The target is the nucleoid-associated protein DESAMIL20_827 from *Desulfurella*, and the sequence used here may be only one domain of it. Proteins of this class bind bacterial DNA and help to organize it.

Target sequence: MTKGFGGFDMNSLMSQAKKMQKEIERIQQEAAKEITQVSVGGGMITVSANGDGEVVEIKISKELLSDDVEMLEDLLLSGVNEAIRKAKEKVKEKMSALTGGISIPGL

The site lies where a β-strand, V56 to S61, runs beside helical segments that contribute K62, L65, L72, E73, L76, L77, V80 and N81. The loop D52 to V55 leads into the strand. The surface is mixed: greasy side chains (V56, I58, I60, L65, L72, L76, L77, V80) sit among acidic ones (D52, E54, E57, E73) and basic ones (K59, K62). A binder here has to cover the first group and respect the charges of the other two.

The binder is a minibinder of 73 residues, and its starting sequence was as follows.

Starting binder: SPPPPEIVIDLTPHRDADGRLKITIPLRYEDDGVVTEMEITYPLPDTPDGRPNTNEPILEAVRAFIAEIKRRQ

A model of the two together, with the target as the first chain:
Amino acid sequence: MTKGFGGFDMNSLMSQAKKMQKEIERIQQEAAKEITQVSVGGGMITVSANGDGEVVEIKISKELLSDDVEMLEDLLLSGVNEAIRKAKEKVKEKMSALTGGISIPGL
Amino acid sequence: SPPPPEIVIDLTPHRDADGRLKITIPLRYEDDGVVTEMEITYPLPDTPDGRPNTNEPILEAVRAFIAEIKRRQ
Repeated sequence: MTKGFGGFDMNSLMSQAKKMQKEIERIQQEAAKEITQVSVGGGMITVSANGDGEVVEIKISKELLSDDVEMLEDLLLSGVNEAIRKAKEKVKEKMSALTGGISIPGL
Repeated sequence: SPPPPEIVIDLTPHRDADGRLKITIPLRYEDDGVVTEMEITYPLPDTPDGRPNTNEPILEAVRAFIAEIKRRQ
């Protein structure tokens, strides 16, 4: 085994890479369980989504039942899209912070 | 991360025994302590990118739920 001046060590580099891979896997598993909640229409519709981009809950206030259905549909669609977008954005931000801004294929 | 919400329901499209892709949509409404809940299942077509569009089924589920709430009132 030859040790170069300056402290570079192939075993250390491979250990760091393995540790990073395990951390990425951990964050992906935790992000799938994390719930992101958004509200639209001043709180009249609340939508919750997970890190896989799946909507898990929709709550609708009774105030929307007295409005026309077109307004309710527009708010619902907006809330669903925003919840999914934000939930996925959180996962991307966590991955970007870990990798220094470099996308990892398959993530 | 925050604790799970009071209801966690899987909205992931799933296949039934016939292999048809479906989504189940939970809906909840509360007025004066009276809770109305419904789960509505809709068929979905497969999509080329593997990410089925759930917006139309969600809108249809909301319409059916509003009709049910108004029927009970």

No binding was measured at any stage; every structure and every effect described below was calculated by a structure prediction model. For the starting design, the model did not settle on a reliable placement against the target.

The first candidate carried two swaps, I7->L on the binder's first strand and L27->K on its second. With no trustworthy placement, neither old residue could be assigned a contact. Predicted binding was essentially unchanged, so the starting design remained the running best. The new residues could not be placed reliably either, and the contacts therefore explain nothing here. I7->L is a mild exchange of one greasy side chain for another, whereas L27->K introduces a positive charge.

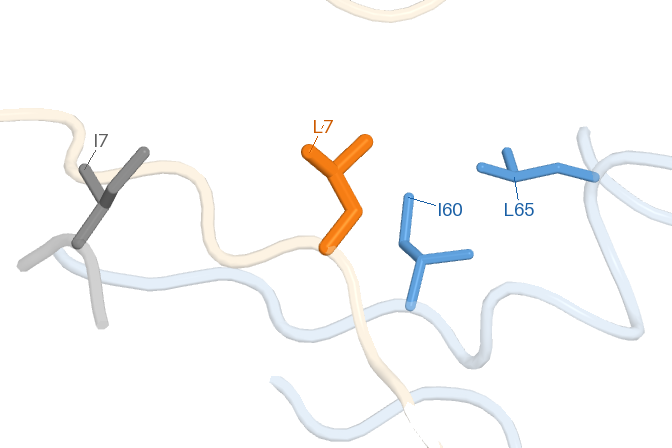
Close-up of I7->L, with the old side chain in gray, the new one in orange, and the target's I60 and L65 in blue. Throughout, dashed lines are the polar contacts of just the one model drawn; only those that persist from model to model count as bonds in the text.

The next candidate changed D31->E on the second strand, again from a residue with no dependable contact. This swap is expected to enhance affinity by a large margin, and it was carried forward as the running best. The model now placed the binder confidently, with E31 in a salt bridge to the target's K62. A negative charge facing a lysine is favorable, but D31 already carried that charge, so the contacts leave the size of the gain unexplained.

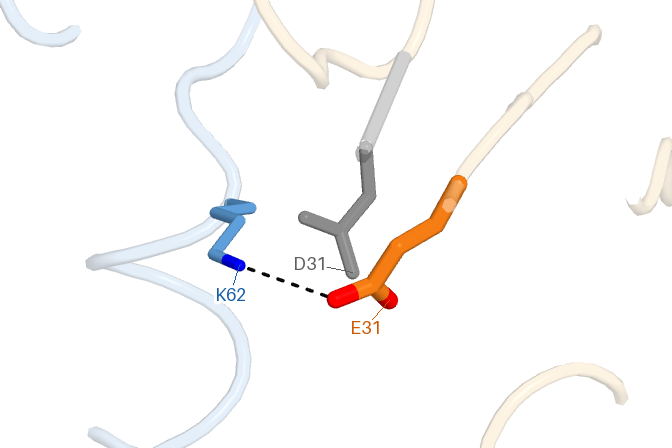
Close-up of D31->E beside the target's K62.

I69->E followed, near the end of the binder's helix, where I69 made only slight contact with the target's L65. The candidate is expected to be a much weaker binder, and it was set aside. The confident placement was lost, so no contact can be given for E69. A likely reason is that a charged side chain is poorly suited to a place beside a leucine.

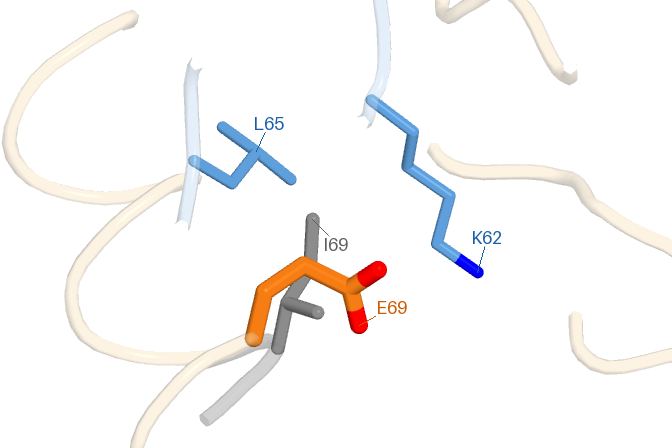
Close-up of I69->E, with the target's K62 and L65.

D10->R altered the first strand, where D10 had sat close to the target's E57, negative charge near negative charge. The modelled interaction got much stronger, and R10 entered the running best. The arginine formed a salt bridge with E57. Nearby, the binder's I9 came to rest on I60, while L59 let go of L76. The simplest inference is that removing the repulsion between two acids helped.

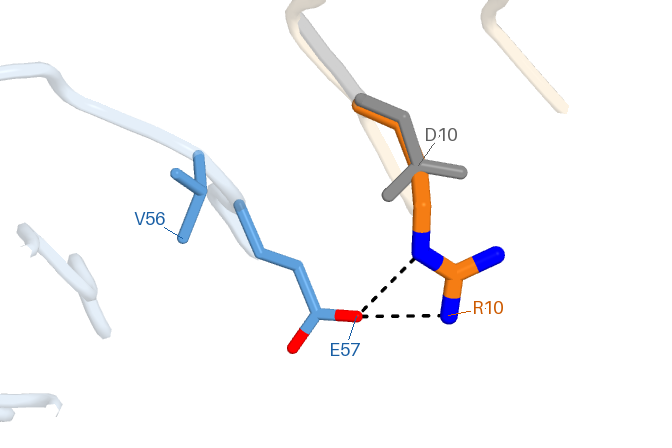
Close-up of D10->R, with the target's V56 and E57.

Two conservative swaps were then made together: I9->V on the first strand and K70->R on the helix. I9 shared a backbone-to-backbone hydrogen bond with I58 and covered I58 and I60, while the side chain of K70 was hydrogen-bonded to the backbone of L65. Predicted binding held level, and the running best stood. V9 kept the backbone bond and its contact with I58 but no longer covered I60; R70 kept its bond to L65 and added one to the backbone of D67. Both swaps preserved the character of the side chain, which probably accounts for the small effect.

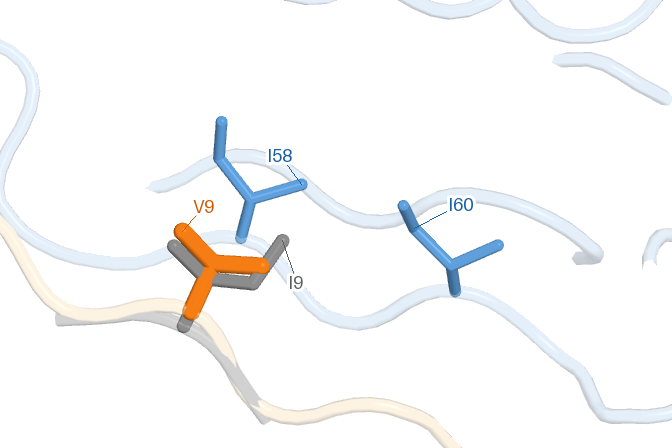
Close-up of I9->V, with the target's I58 and I60.

I7->D returned to the first strand. I7 was paired with I60 through a backbone hydrogen bond, and its side chain leaned on L65. The swap is expected to reduce affinity severely, and I7 was retained. The model could no longer place the binder with confidence. Aspartate offers a charge where the isoleucine had offered a greasy surface to L65, and that mismatch is the probable cause.

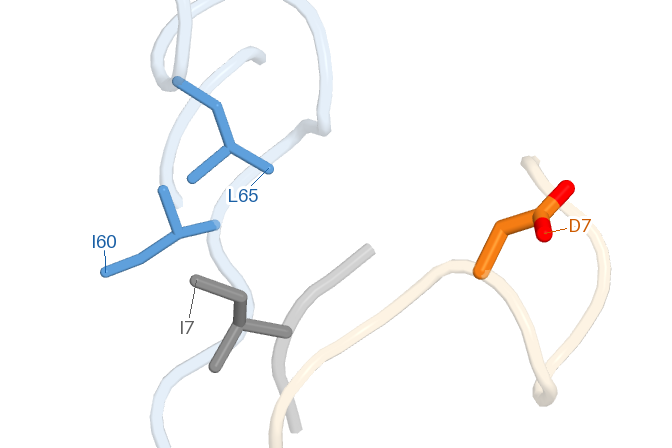
Close-up of I7->D laid onto the earlier design's pose, with the target's I60 and L65.

In the loop before the helix, R51->K replaced one positively charged residue with another. R51 had only brushed the target's K88. The candidate was predicted to bind about as well as the running best, which did not change. K51 touched D52 instead, and just as lightly. With the charge kept and so little contact on either side of the swap, a small effect is unsurprising.

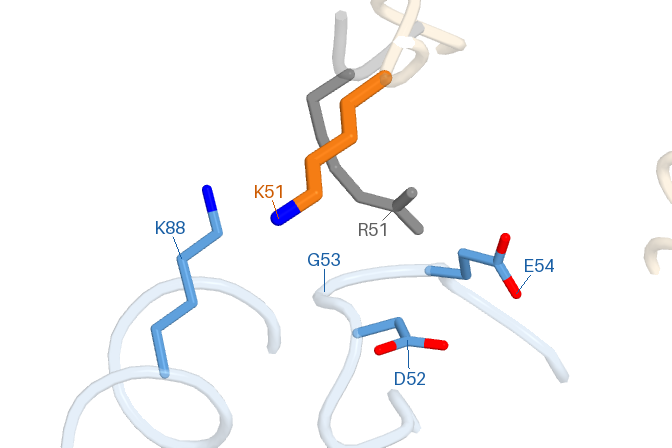
Close-up of R51->K, with the target's D52, G53, E54 and K88.

V62->K struck the middle of the helix, where V62 was nestled against the target's I60 and L76. Predicted binding was far weaker, and the valine stayed. K62 of the binder (not to be confused with the target's own K62) had no reliable placement. Putting a charged side chain against two greasy ones probably cost the contact.

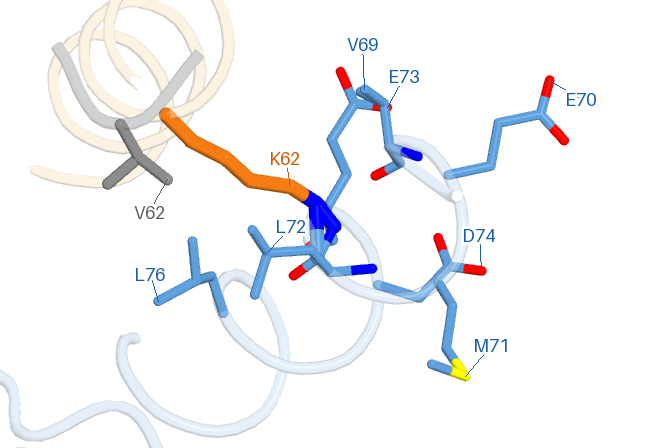
Close-up of V62->K, with target residues V69 to D74 and L76.

E31->D reversed the earlier swap on the second strand, now in a design that also carried R10. E31 was in contact with the target's K62 and joined to it by a salt bridge. No real difference in affinity was predicted, and E31 stayed in the running best. D31 kept both the contact and the salt bridge, although the binder's I7 lost its hold on L65. Since both residues are acidic, the shared negative charge probably matters more here than the length of the side chain.

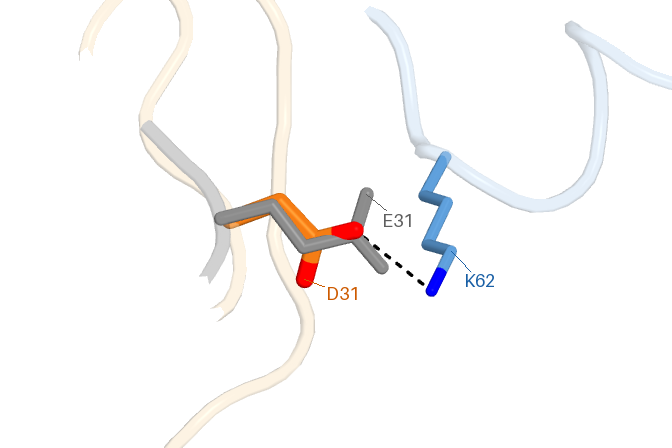
Close-up of E31->D, with the target's K62.

Another candidate combined L11->Y on the first strand with V62->A on the helix. L11 covered V55, V56 and I58 and had a backbone hydrogen bond with V56; V62 covered I60 and L76. Together the swaps are expected to weaken binding greatly, and neither was kept. Y11 rested only on V55, with its side chain hydrogen-bonded to that residue's backbone, and A62 scarcely reached L76. I9 also lost I60, while R10 gained contact with E57 and L59 with L76. Greasy contact shrank at both positions, a plausible reason for the loss, but the pair cannot show which swap did the harm.

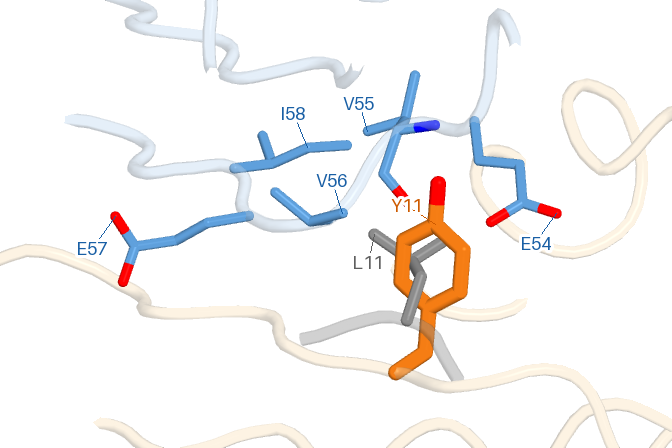
Close-up of L11->Y, with target residues E54 to I58.

R10->T and E31->D were tried together on the two strands. R10 held its salt bridge to E57, and E31 held its own to the target's K62. The modelled interaction was about as strong as before, so the running best was not replaced. T10 made only light contact with V56 and E57, D31 kept its salt bridge, and I7 again lost L65. Threonine, like arginine, places no negative charge beside E57, which may be why the lost salt bridge cost so little.

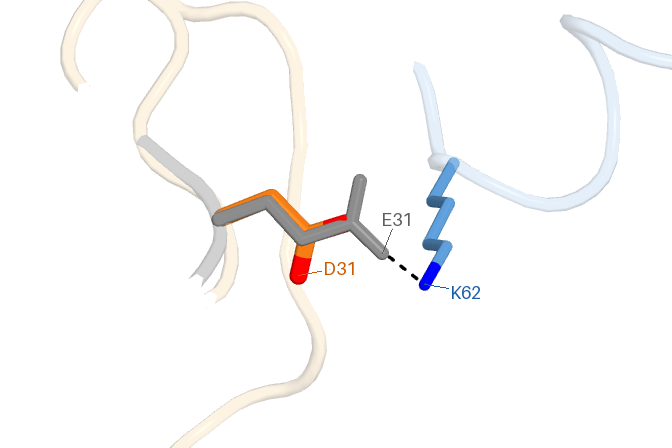
Close-up of E31->D from the pair with R10->T, with the target's K62.

R10->W was paired with R63->S on the helix. Each arginine was in a salt bridge, R10 with E57 and R63 with E73. The outcome was a predicted affinity much like that of the running best, which again remained in place. W10 made a hydrogen bond to E57, and S63 hardly met E73. Elsewhere V8 settled on K59 and L59 on L76. These added contacts may have offset the lost salt bridges, though the pair does not separate the two effects.

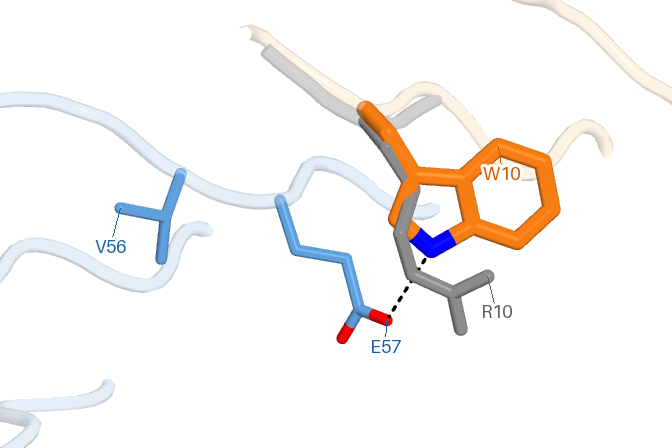
Close-up of R10->W, with the target's V56 and E57.

The following candidate joined P13->E, at the end of the first strand, with P26->R on the second. P13 had just touched the target's E54, and P26 had no lasting contact with the target. The pair is expected to be a plainly stronger binder, and both swaps passed into the running best. E13 lay against E54 despite their like charges, while R26 still made no steady contact. L11 now reached E57, and R51 rested on G53 with a side-chain hydrogen bond to its backbone; I7 lost L65. The gain at R51 may have contributed, but the contacts do not settle which swap was responsible, and the closeness of two acids looks more like a cost than a benefit.

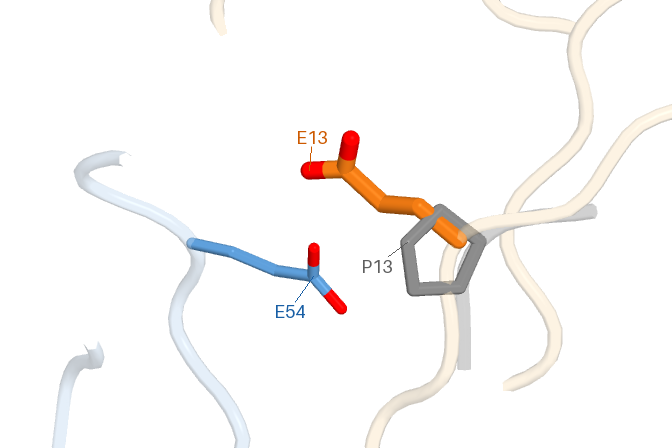
Close-up of P13->E, with the target's E54.

R10->V tested the first strand once more, with R10 still in its salt bridge to E57. The swap was predicted to be close to neutral, and the arginine was kept. V10 had only a faint contact with V56, and R51 lost both its contact with G53 and its hydrogen bond there. Valine is uncharged, so it too avoids repelling E57, which fits the small effect.

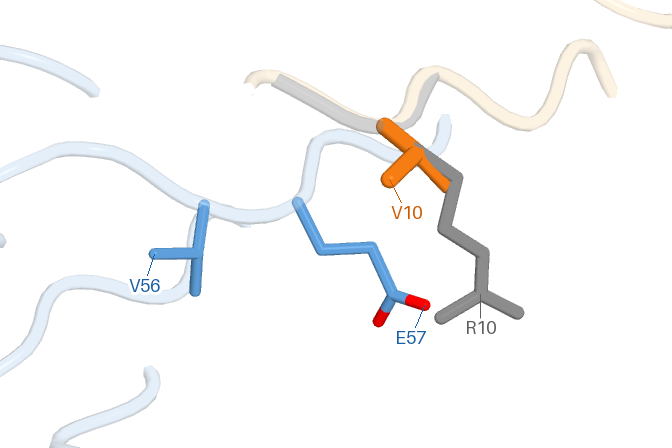
Close-up of R10->V, with the target's V56 and E57.

E31->D was then repeated alone in the newer design, where E31 again lay against the target's K62 in a salt bridge. Predicted affinity barely moved, and the glutamate stayed. D31 made the same contact and the same salt bridge. As before, either acid seems able to answer the lysine.

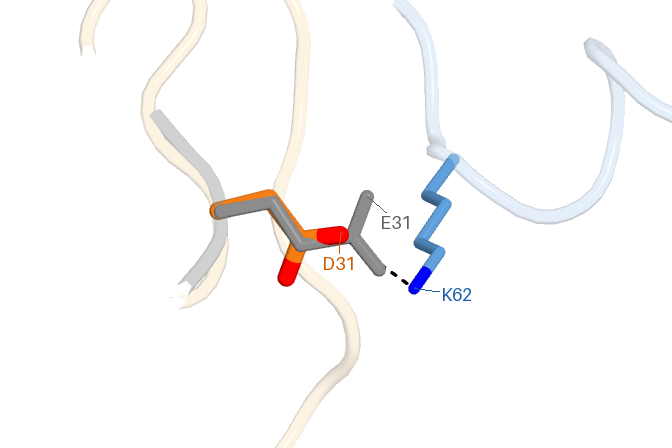
Close-up of E31->D in the newer design, with the target's K62.

Y29->L, also on the second strand, replaced an aromatic residue that lay over the target's L65. The candidate was expected to bind about equally well, and Y29 was retained. L29 shifted its contact to the target's K62, while I7 regained L65. That regained contact may have made up for the one the tyrosine gave up.

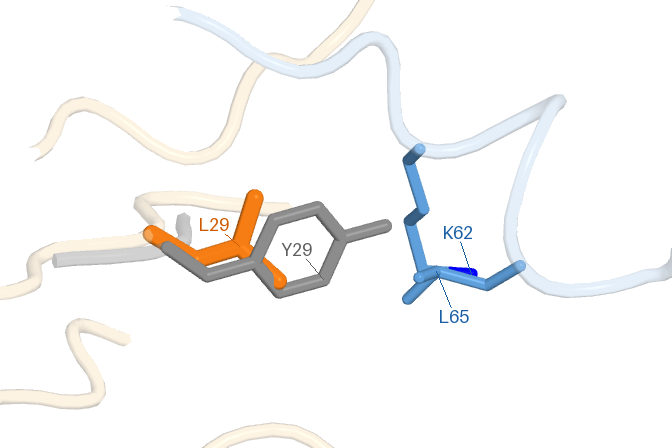
Close-up of Y29->L, with the target's K62 and L65.

The overall best was therefore the design carrying D31->E, D10->R, P13->E and P26->R, with a predicted affinity far above that of the starting design.

Final binder: SPPPPEIVIRLTEHRDADGRLKITIRLRYEEDGVVTEMEITYPLPDTPDGRPNTNEPILEAVRAFIAEIKRRQ

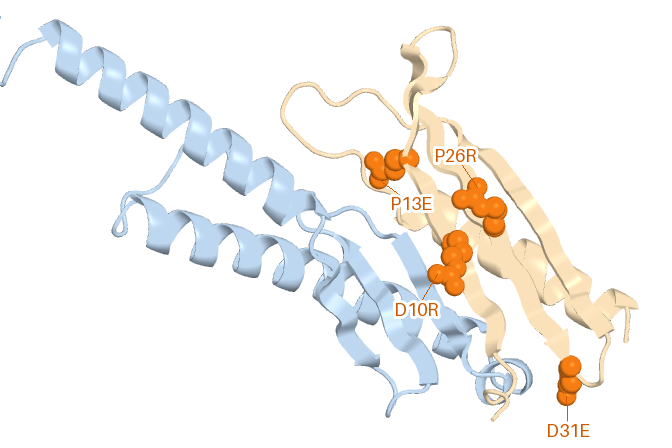
The whole final complex, with the target in pale blue, the binder in pale orange, and the side chains that differ from the start shown as orange spheres.

The predictions favor a binder that lays its first strand along the target's strand and its helix over the greasy patch beside it. In the final model, I7, I9 and L11 form backbone hydrogen bonds with I60, I58 and V56. Position 7 wants a greasy side chain and should not be given an acid. Position 9 appears to accept valine as well as isoleucine. Leucine is the safer choice at 11, though tyrosine was tried only alongside a second swap.

On the helix, I58, L59, V62 and I66 cover greasy target residues, among them I60, L65, L72, L76 and L77. V62 should stay greasy and not become lysine; alanine there is doubtful, having been tested only in the pair with tyrosine at 11. I69 should not become glutamate, even though its own contact was slight.

Charge matters most where it meets its like or its opposite. Next to E57, position 10 should avoid aspartate; arginine, valine and, in paired tests, threonine and tryptophan all served about equally, so the salt bridge looks optional. Facing the target's K62, position 31 should be acidic. Glutamate brought a large gain at first, yet aspartate later matched it, so the case for glutamate over aspartate is weak. E6 and R63 are also modelled in salt bridges, with K59 and E73, but serine at 63 was tolerated in a pair. Either a tyrosine or a leucine suits position 29, and R51, which reaches the loop at D52 and G53, could be lysine in an earlier design. The benefit of E13 and R26 belongs to the two together, and E13's nearness to E54 is no reason to seek out acid beside acid.